Researcher: The target is putative regulatory protein HPQ03_16430, or possibly one domain of it: MEQNLLSIGFGSTVVADRVVAIVSPNSAPMKRLKDEAKKDKRLIDATHGRRTRAIIIMDSNHIVLSAIQAETVSQRYSTL

The starting binder is an antibody Fv: VH: QITLKESGPTLVKPTQTLTLTCTFSGFLFINLAVSLSWIRQPPGKALEWLASIFASDPKFYNPSLKSRLTVTKDTSKNQVVLTMTNMDPVDTATYYCARFDLLGFEYWGQGTLVTVSS VL: DIQMTQSPSSLSTSVGDRVTITCRASQDGGIPFAWYQQKPGKAPKLLIYDASKLQSGVASRFSGSGSGTDFTFTISSLQPEDVATYFCQQANFFSSTFGQGTKLEIK

Predicted starting complex, target first:
């Protein structure tokens, strides 16, 4: 029984079982989180140049950016 | 109104296993931006984080205590459960359940004092 | 592991005085930093989040500042009800670390 894949836009998916949190990018702490992940090469940008609308925290401490709103990504997660 | 309440034994003997339950209300534990944590405080001493669990089920433990700790959840009962093995008198503390919302622990239970004594 | 060094460990001063408490992290965690007030027999109360932002319902005499590894908590004019122990905290999604506390008393 394999893992559910969470769609995060533009044909990108993450393994749902490895997701720790899904958060809005709209605060200063979340902007710093992105910047630190980029410095550490832990940032995965799946926005395809669009504005970041969700930040997905993986259990590997990778930060995945999506252009899909955090509420929508969370809803997709909940329906898996 | 969000509330958290710790329950379990207040007196345990050395070597016994402690089981504490946090019962919460006022929210569903489905929000992927929050976690529930166990934090303890020996009398007159600093707060010590023990464990956290997310709605997505990942769990994280204080490395110095990891071999003794297990945290689980039962979302149908609105509960998170901490188990701590091989209790010792130095583990005497008030045990808190708290909700972390990425900015800090805004919501705490009242705490429950657990005394470990022969 | 991030270690938090909080100072002073205790402080006794007068009503109306400015109070300053510091925390130093052993390394930059890159995540929210918070300050808590705890009165005897009670759970901690969040006062300051994200290093400098005042939690809803908290008096404006409380403030925080700092970034990286050095953080400061200030009470601009000490009031009698501010007698408590104060803790700093740094957390991420995977762990949390608290300072050892500063016990504040009035002379």
């Amino acid at each position: 029984m394999e893992q559910n894949l969470l769609s995060i836009g533009f044909g990108s998916t993450v393994v749902a079982d490895r997701v720790v949190a899904i958060v809005s990018p709209n605060s200063a702490p979340m902007k710093r989180l992105k910047d630190e992940a980029k410095k550490d090469k832990r940032l995965i940008d799946a926005t395809h140049g669009r504005r970041t609308r969700a930040i997905i925290i993986m259990d590997s401490n990778h930060i995945v950016l999506s252009a899909i709103q955090a509420e929508t990504v969370s809803q997709r997660y909940s329906t898996l | 109104q969000i509330t958290l309440k710790e329950s379990g034994p207040t007196l345990v003997k050395p070597t016994q296993t402690l089981t504490l339950t946090c019962t919460f209300s006022g929210f569903l534990f489905i929000n992927l931006a929050v976690s529930l944590s166990w934090i303890r405080q020996p009398p007159g001493k600093a707060l010590e984080w023990l464990a956290s669990i997310f709605a997505s089920d990942p769990k994280f433990y204080n490395p110095s205590l990891k071999s003794r700790l297990t945290v689980t959840k039962d979302t149908s009962k609105n509960q998170v459960v901490l188990t701590m093995t091989n209790m010792d008198p130095v583990d005497t503390a008030t045990y808190y359940c708290a909700r972390f919302d990425l900015l800090g622990f805004e919501y705490w239970g009242q705490g429950t004092l657990v005394t470990v004594s022969s | 592991d991030i270690q938090m060094t909080q100072s002073p460990s205790s402080l006794s001063t007068s009503v109306g005085d400015r109070v300053t408490i510091t925390c130093r992290a052993s390394q930059d965690g890159g995540i929210p930093f918070a300050w808590y007030q705890q009165k005897p027999g009670k759970a901690p109360k969040l006062l300051i989040y994200d290093a400098s932002k005042l939690q809803s319902g908290v008096a404006s005499r409380f403030s925080g500042s700092g970034s990286g590894t050095d953080f400061t908590f200030t009470i601009s004019s000490l009031q009698p009800e501010d007698v408590a122990t104060y803790f700093c905290q740094q957390a991420n999604f995977f762990s949390s670390t608290f300072g050892q506390g500063t016990k504040l008393e009035i002379k």

Where do they meet?

Modeller: The heavy chain lies against a target strand running from Val20 to Val23 and reaches Tyr77 on a helix. The light chain covers Pro29, Arg32 and Leu33 on another helix, plus strand residues Ala21, Ile57 and Asn61. Binder residues carry H: or L: for heavy or light, target residues have no prefix, and numbering is sequential along each chain. All structures and binding effects here are computed rather than measured.

Researcher: Is L:phenylalanine 94 to alanine an improvement over the starting design?

Modeller: No, it's a predicted step backward. L:Phe94 rests against the target's Asn61, and alanine removes the ring that reaches it. The variant has no reliable modelled placement, so lost packing is only the likely cause. The starting design remains the baseline, meaning the best design so far.

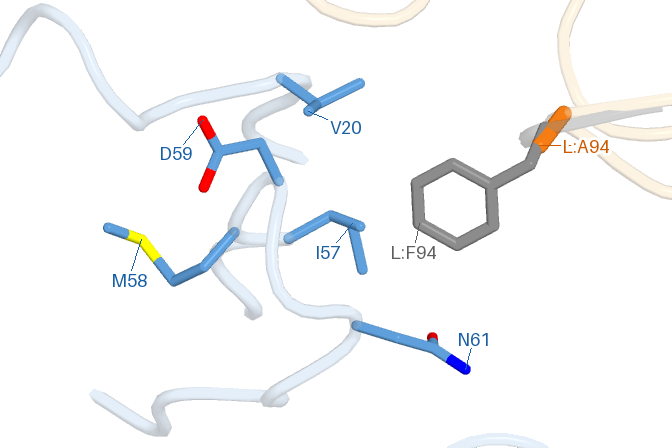
L:phenylalanine 94 to alanine is overlaid on the earlier pose near target Ile57, Asp59 and Asn61, with the old side chain gray, the new one orange and target residues blue. Here and below, any dashes link polar atoms that lie close in one sampled model; a bond that most other predictions lack is treated as absent in the text.

Researcher: Would H:phenylalanine 54 to tryptophan help or hurt the interaction?

Modeller: It's predicted to help. Both rings, in the second heavy-chain binding loop, lie against target Val20 and Ala21. The partners don't change, so the larger indole probably covers the same nonpolar patch more fully. H:Trp54 joins the baseline.

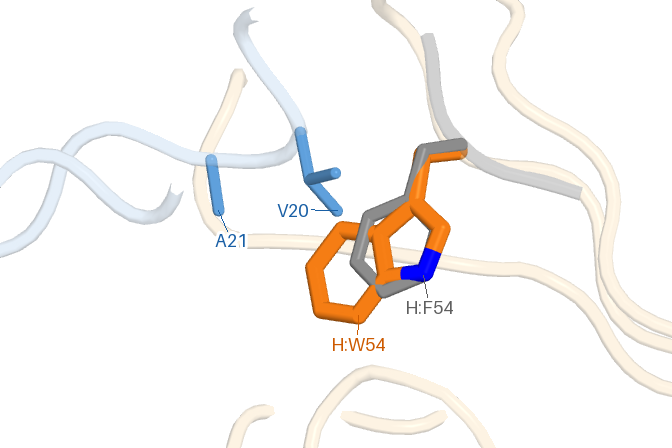
H:phenylalanine 54 to tryptophan is shown beside target Val20 and Ala21.

Researcher: What's the binding verdict on H:serine 56 to threonine?

Modeller: Indifferent, with no real change predicted. H:Ser56 hydrogen-bonds to the backbone of target Val19 and Val20, and meets Tyr77 through packing and a backbone hydrogen bond. Threonine loses the bond to Tyr77, keeps the rest and adds packing against Val20. The shared hydroxyl may be what matters. Serine stays.

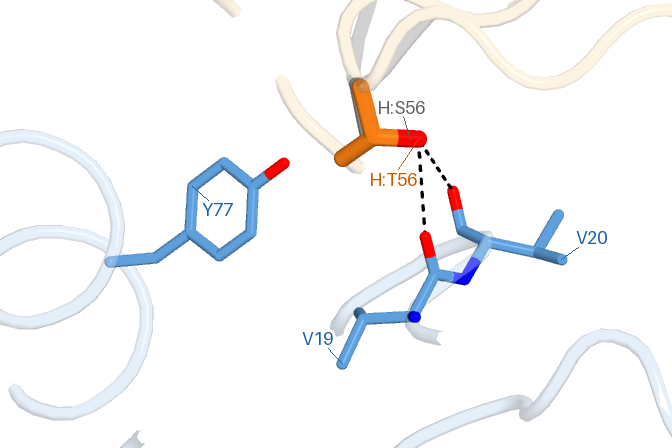
H:serine 56 to threonine is shown with target Val19, Val20 and Tyr77.

Researcher: Is the effect of L:phenylalanine 93 to tryptophan on affinity positive, negative or null?

Modeller: Null, as modelled. In the third light-chain loop, L:Phe93 touches target Ala21, Leu33 and Ile57. Tryptophan trades Ala21 for Met30, while L:Pro32 loses contact with target Pro29. Either ring seems to suit this hydrophobic surface, and the baseline keeps phenylalanine.

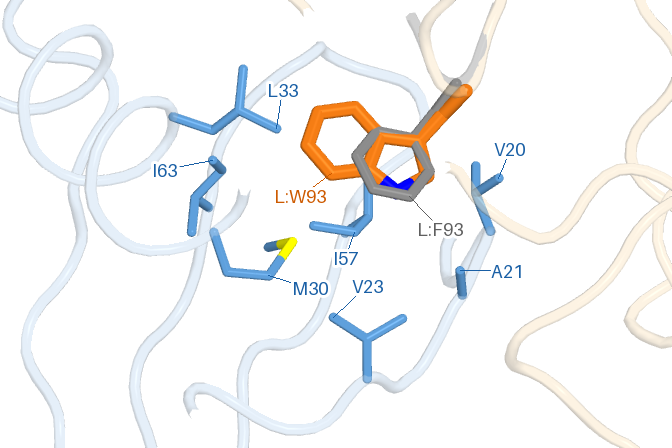
L:phenylalanine 93 to tryptophan is shown among target Ala21, Met30, Leu33 and Ile57.

Researcher: Does H:alanine 33 to serine improve on the baseline?

Modeller: No, it's predicted to be on par. Both small residues only graze target Ile22 and Val23, and the hydroxyl finds no partner on the target. The contact between L:Pro32 and target Pro29 goes again, without evident cost. Alanine stays.

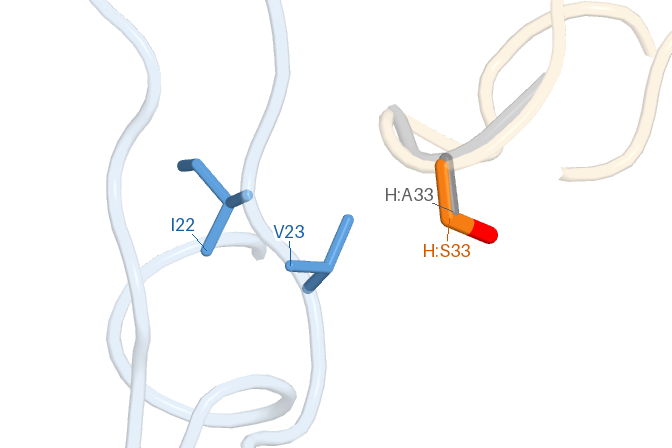
H:alanine 33 to serine is shown beside target Ile22 and Val23.

Researcher: Would H:serine 56 to aspartate, together with L:aspartate 50 to methionine, help or hurt?

Modeller: Hurt badly, by the prediction, and neither is kept. Aspartate replaces the hydroxyl beside the target's Val19 and Val20 backbone with a negative charge. Methionine cannot make the salt bridge to target Arg32 that L:Asp50 forms while resting on Pro29. No dependable pose emerges, and either substitution could be responsible.

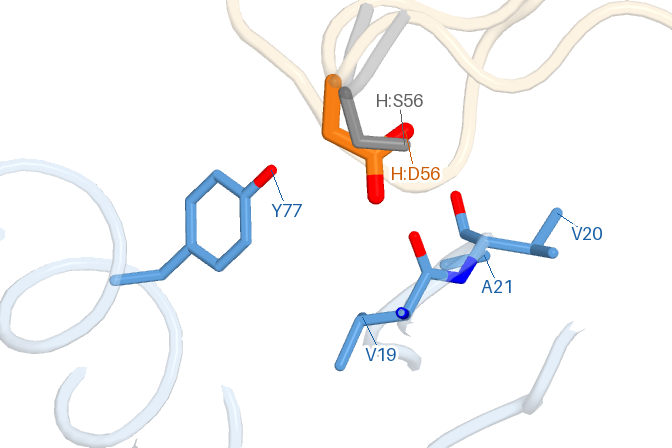
H:serine 56 to aspartate is overlaid on the earlier pose near target Val19, Val20 and Tyr77.

Researcher: What's the verdict on H:leucine 32 to glutamate?

Modeller: Unfavorable, with much weaker predicted binding. H:Leu32, in the first heavy-chain loop, hydrogen-bonds backbone to backbone with target Ile22 and nestles against Ile22, Ser74 and Tyr77. Glutamate's placement is uncertain, but burying a charge in that largely nonpolar spot would probably be costly. Leucine stays.

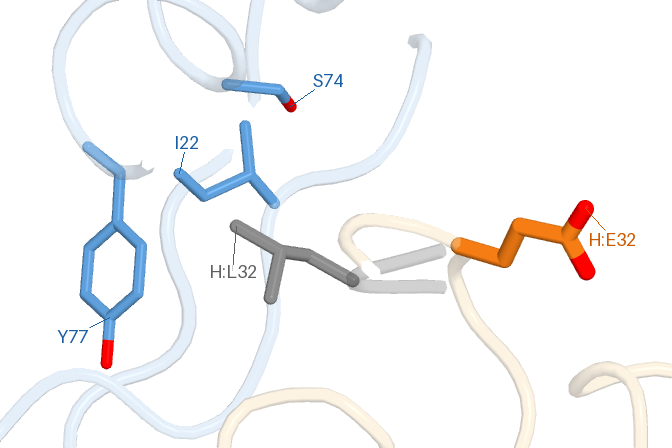
H:leucine 32 to glutamate is overlaid on the earlier pose near target Ile22, Ser74 and Tyr77.

Researcher: Is the effect of H:leucine 32 to isoleucine positive, negative or null?

Modeller: Strongly negative in the prediction, so the baseline holds. Isoleucine is just as nonpolar but branches closer to the backbone, which might disturb the pairing with target Ile22 or the fit against Ser74 and Tyr77. There is no trustworthy pose to confirm that. Taken with glutamate, it suggests this position needs leucine's shape as well as its hydrophobicity.

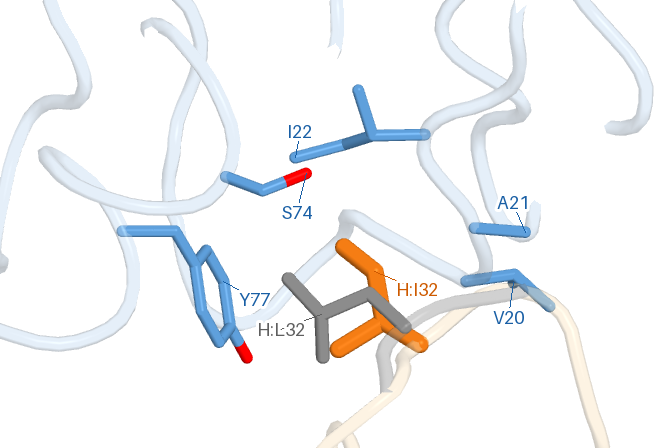
H:leucine 32 to isoleucine is shown with target Ile22, Ser74 and Tyr77.

Researcher: Is H:alanine 33 to tyrosine, with L:aspartate 50 to phenylalanine, an improvement?

Modeller: No, it's a large predicted step backward, and both are dropped. Tyrosine may crowd target Ile22 and Val23, which alanine only brushes, while phenylalanine gives up the salt bridge to target Arg32. The complex can't be placed with confidence, and this trial doesn't separate the two effects.

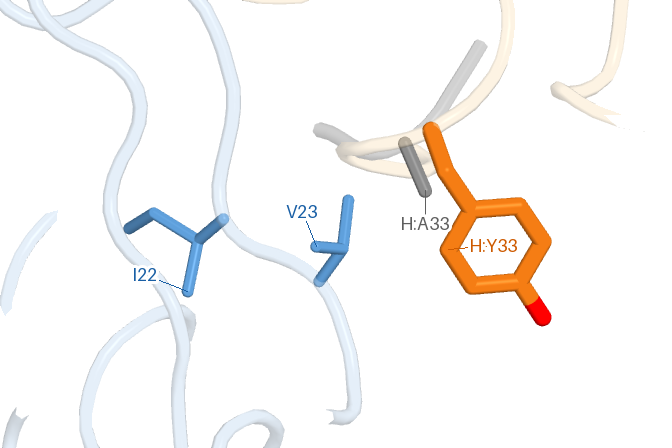
H:alanine 33 to tyrosine is overlaid on the earlier pose near target Ile22 and Val23.

Researcher: Would H:serine 56 to glutamate help or hurt?

Modeller: It's expected to hurt a great deal, so serine stays. The new contacts are unresolved. Serine and threonine can both donate a hydrogen bond to the target backbone at Val19 and Val20, whereas a charged carboxylate cannot and would be repelled by carbonyl oxygens. That reading also fits the earlier pair containing aspartate.

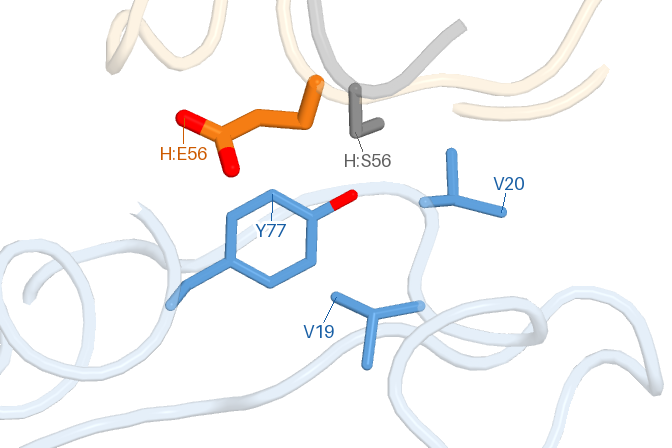
H:serine 56 to glutamate is overlaid on the earlier pose near target Val19, Val20 and Tyr77.

Researcher: What's the binding verdict on H:leucine 28 to proline?

Modeller: Indifferent, with computed binding about the same. Although this position is in the first heavy-chain loop, neither residue makes lasting contact with the target, and the loop appears to tolerate proline's stiffness. The baseline keeps leucine.

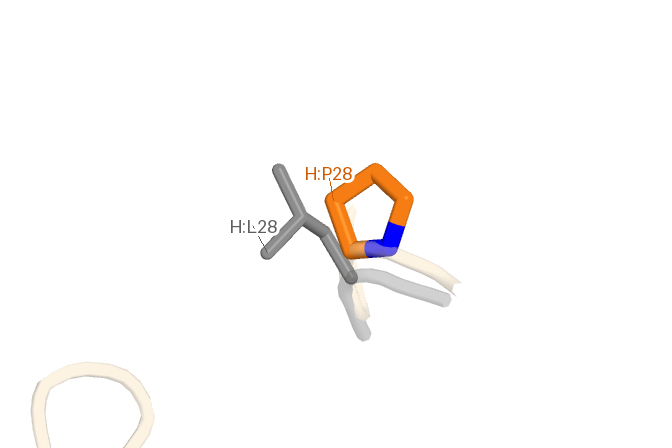
H:leucine 28 to proline is shown with no target residue close enough to draw.

Researcher: Is the effect of H:leucine 102 to threonine on affinity positive, negative or null?

Modeller: The predicted effect is null. H:Leu102, in the third heavy-chain loop, leans on target Val23, which the smaller threonine scarcely reaches. Meanwhile L:Phe93 picks up target Met30. That may compensate, or the Val23 contact may simply matter little. Leucine is retained.

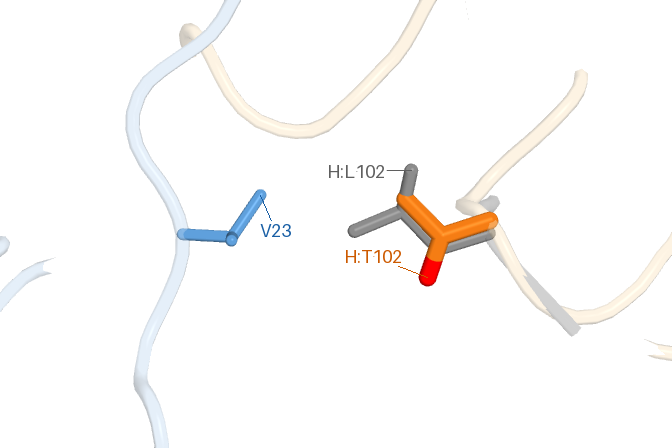
H:leucine 102 to threonine is shown beside target Val23.

Researcher: Does H:leucine 32 to isoleucine, combined with L:phenylalanine 94 to tryptophan, improve on the baseline?

Modeller: No, predicted binding is far worse, and neither is adopted. In the baseline, H:Leu32 pairs with target Ile22, and L:Phe94 touches target Ile57, Asp59 and Asn61. The variant has no reliable pose. Isoleucine alone is enough for a large loss, so this trial says little about the tryptophan.

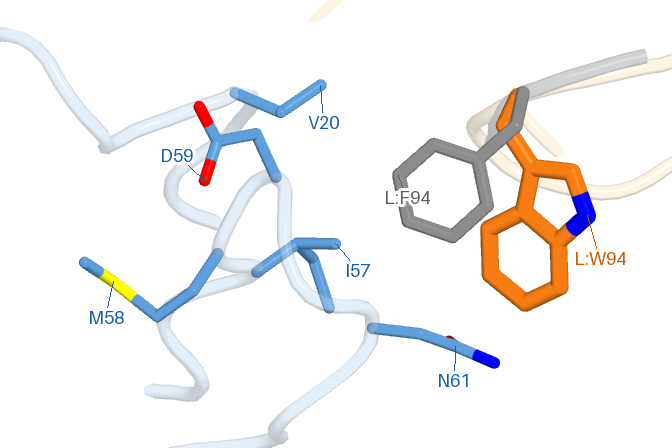
L:phenylalanine 94 to tryptophan is overlaid on the earlier pose near target Ile57, Asp59 and Asn61.

Researcher: Would H:proline 58 to lysine, with L:glycine 30 to serine, help or hurt?

Modeller: Help, by a large predicted margin. H:Pro58 touches only target Val20. Lysine lies along Arg18, Val19, Val20 and Asp59, hydrogen-bonds to the Asp17 backbone and forms a salt bridge with Asp59. Its long hydrocarbon stem and charged tip suit a nonpolar patch bordered by an acid.

L:Gly30 skims target Pro29, Arg32 and Leu33, and serine just as lightly skims Pro29, Leu33 and Glu36. Elsewhere, H:Ser56 stops packing against target Tyr77, and L:Phe94 against Asp59. The contacts point toward lysine, but neither substitution is tested alone. Both enter the baseline.

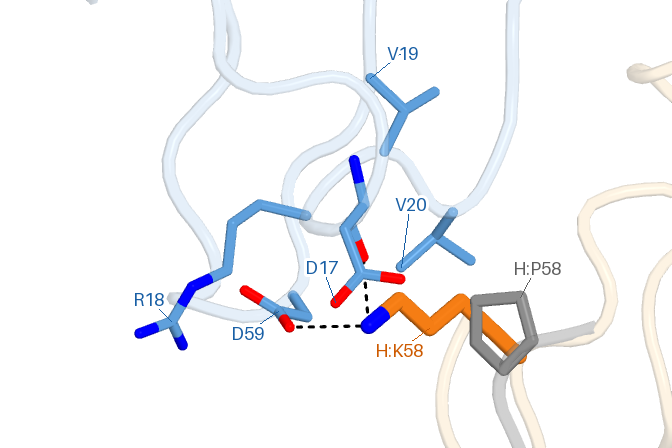
H:proline 58 to lysine is shown with target Asp17, Arg18, Val19, Val20 and Asp59.

Researcher: What's the verdict on L:serine 30 to asparagine plus L:phenylalanine 94 to serine?

Modeller: Unfavorable, with weaker modelled binding, so the baseline stands. Asparagine settles against target Glu36, but L:Ser94 loses the ring's contact with Asn61 and finds no steady replacement. L:Pro32 also lets go of target Pro29, and L:Phe93 of Ala21.

In return, H:Leu102 gains target Ile57, H:Leu103 gains Pro29 and Met30, and L:Asp28 is no longer near the like-charged Glu36. Losing the ring may outweigh all that, in keeping with the L:Ala94 result, though asparagine could contribute.

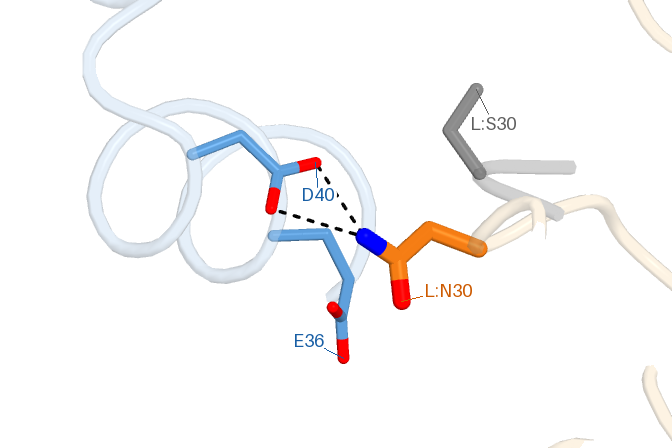
L:serine 30 to asparagine is shown near target Glu36 and Asp40, with the old binder overlaid on the new pose.

Researcher: Is the effect of L:proline 32 to phenylalanine positive, negative or null?

Modeller: Positive, as computed. Proline contacts target Pro29, while the aromatic ring covers both Pro29 and Met30. Its neighbour L:Ile31 now packs against target Pro29 and Leu33 and makes a backbone hydrogen bond to Arg32, and L:Asp28 no longer sits close to Glu36. The first light-chain loop seems to fit this helix better, although H:Ser56 loses its backbone bond to target Tyr77 and L:Phe93 its contact with Leu33. L:Phe32 is carried forward.

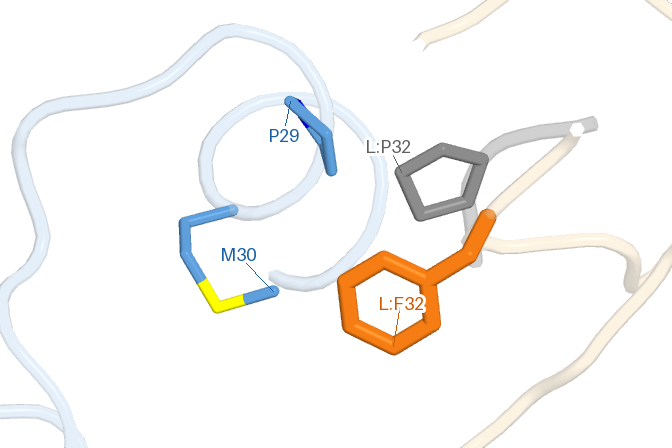
L:proline 32 to phenylalanine is shown beside target Pro29 and Met30.

Researcher: On this baseline, is H:leucine 28 to proline an improvement?

Modeller: No, it's predicted to be on par again. Neither residue engages the target steadily. H:Ser56 regains its backbone bond to target Tyr77 with no clear benefit, and leucine stays.

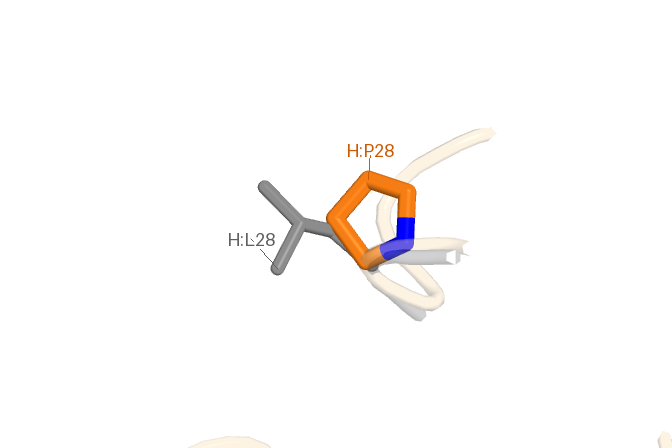
H:leucine 28 to proline is shown without any target residue in drawing range.

Researcher: Which design is best overall?

Modeller: The one carrying H:Trp54, H:Lys58, L:Ser30 and L:Phe32. Its interface is confidently modelled, and it is predicted to bind far better than the start. Its sequence is: VH: QITLKESGPTLVKPTQTLTLTCTFSGFLFINLAVSLSWIRQPPGKALEWLASIWASDKKFYNPSLKSRLTVTKDTSKNQVVLTMTNMDPVDTATYYCARFDLLGFEYWGQGTLVTVSS VL: DIQMTQSPSSLSTSVGDRVTITCRASQDGSIFFAWYQQKPGKAPKLLIYDASKLQSGVASRFSGSGSGTDFTFTISSLQPEDVATYFCQQANFFSSTFGQGTKLEIK

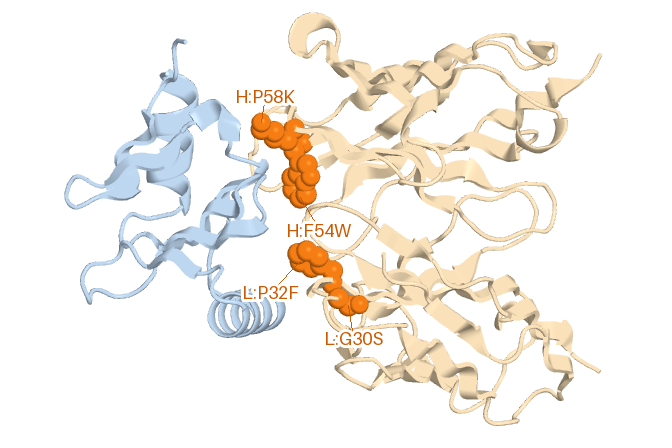
The whole final complex shows the target in pale blue and the binder in pale orange, with side chains that differ from the start as orange spheres.

Researcher: What does this target want from a binder?

Modeller: Along the target's Val19 to Val23 stretch, the predictions favor leucine specifically at H:32, a large aromatic at H:54 and a small hydroxyl residue at H:56. They also favor lysine at H:58 reaching target Asp59, with the caveat that its gain comes paired with L:Ser30.

On the light chain, they favor aromatic rings: L:32 over target Pro29 and Met30, L:93 on the hydrophobic surface around Ile57, and L:94 against Asn61. An acid at L:50 facing target Arg32 looks worth keeping, though it is never changed alone.

They disfavor glutamate or isoleucine at H:32, an acid at H:56, a small residue at L:94 and possibly bulk at H:33. Proline at H:28 and threonine at H:102 appear tolerated but bring no predicted gain.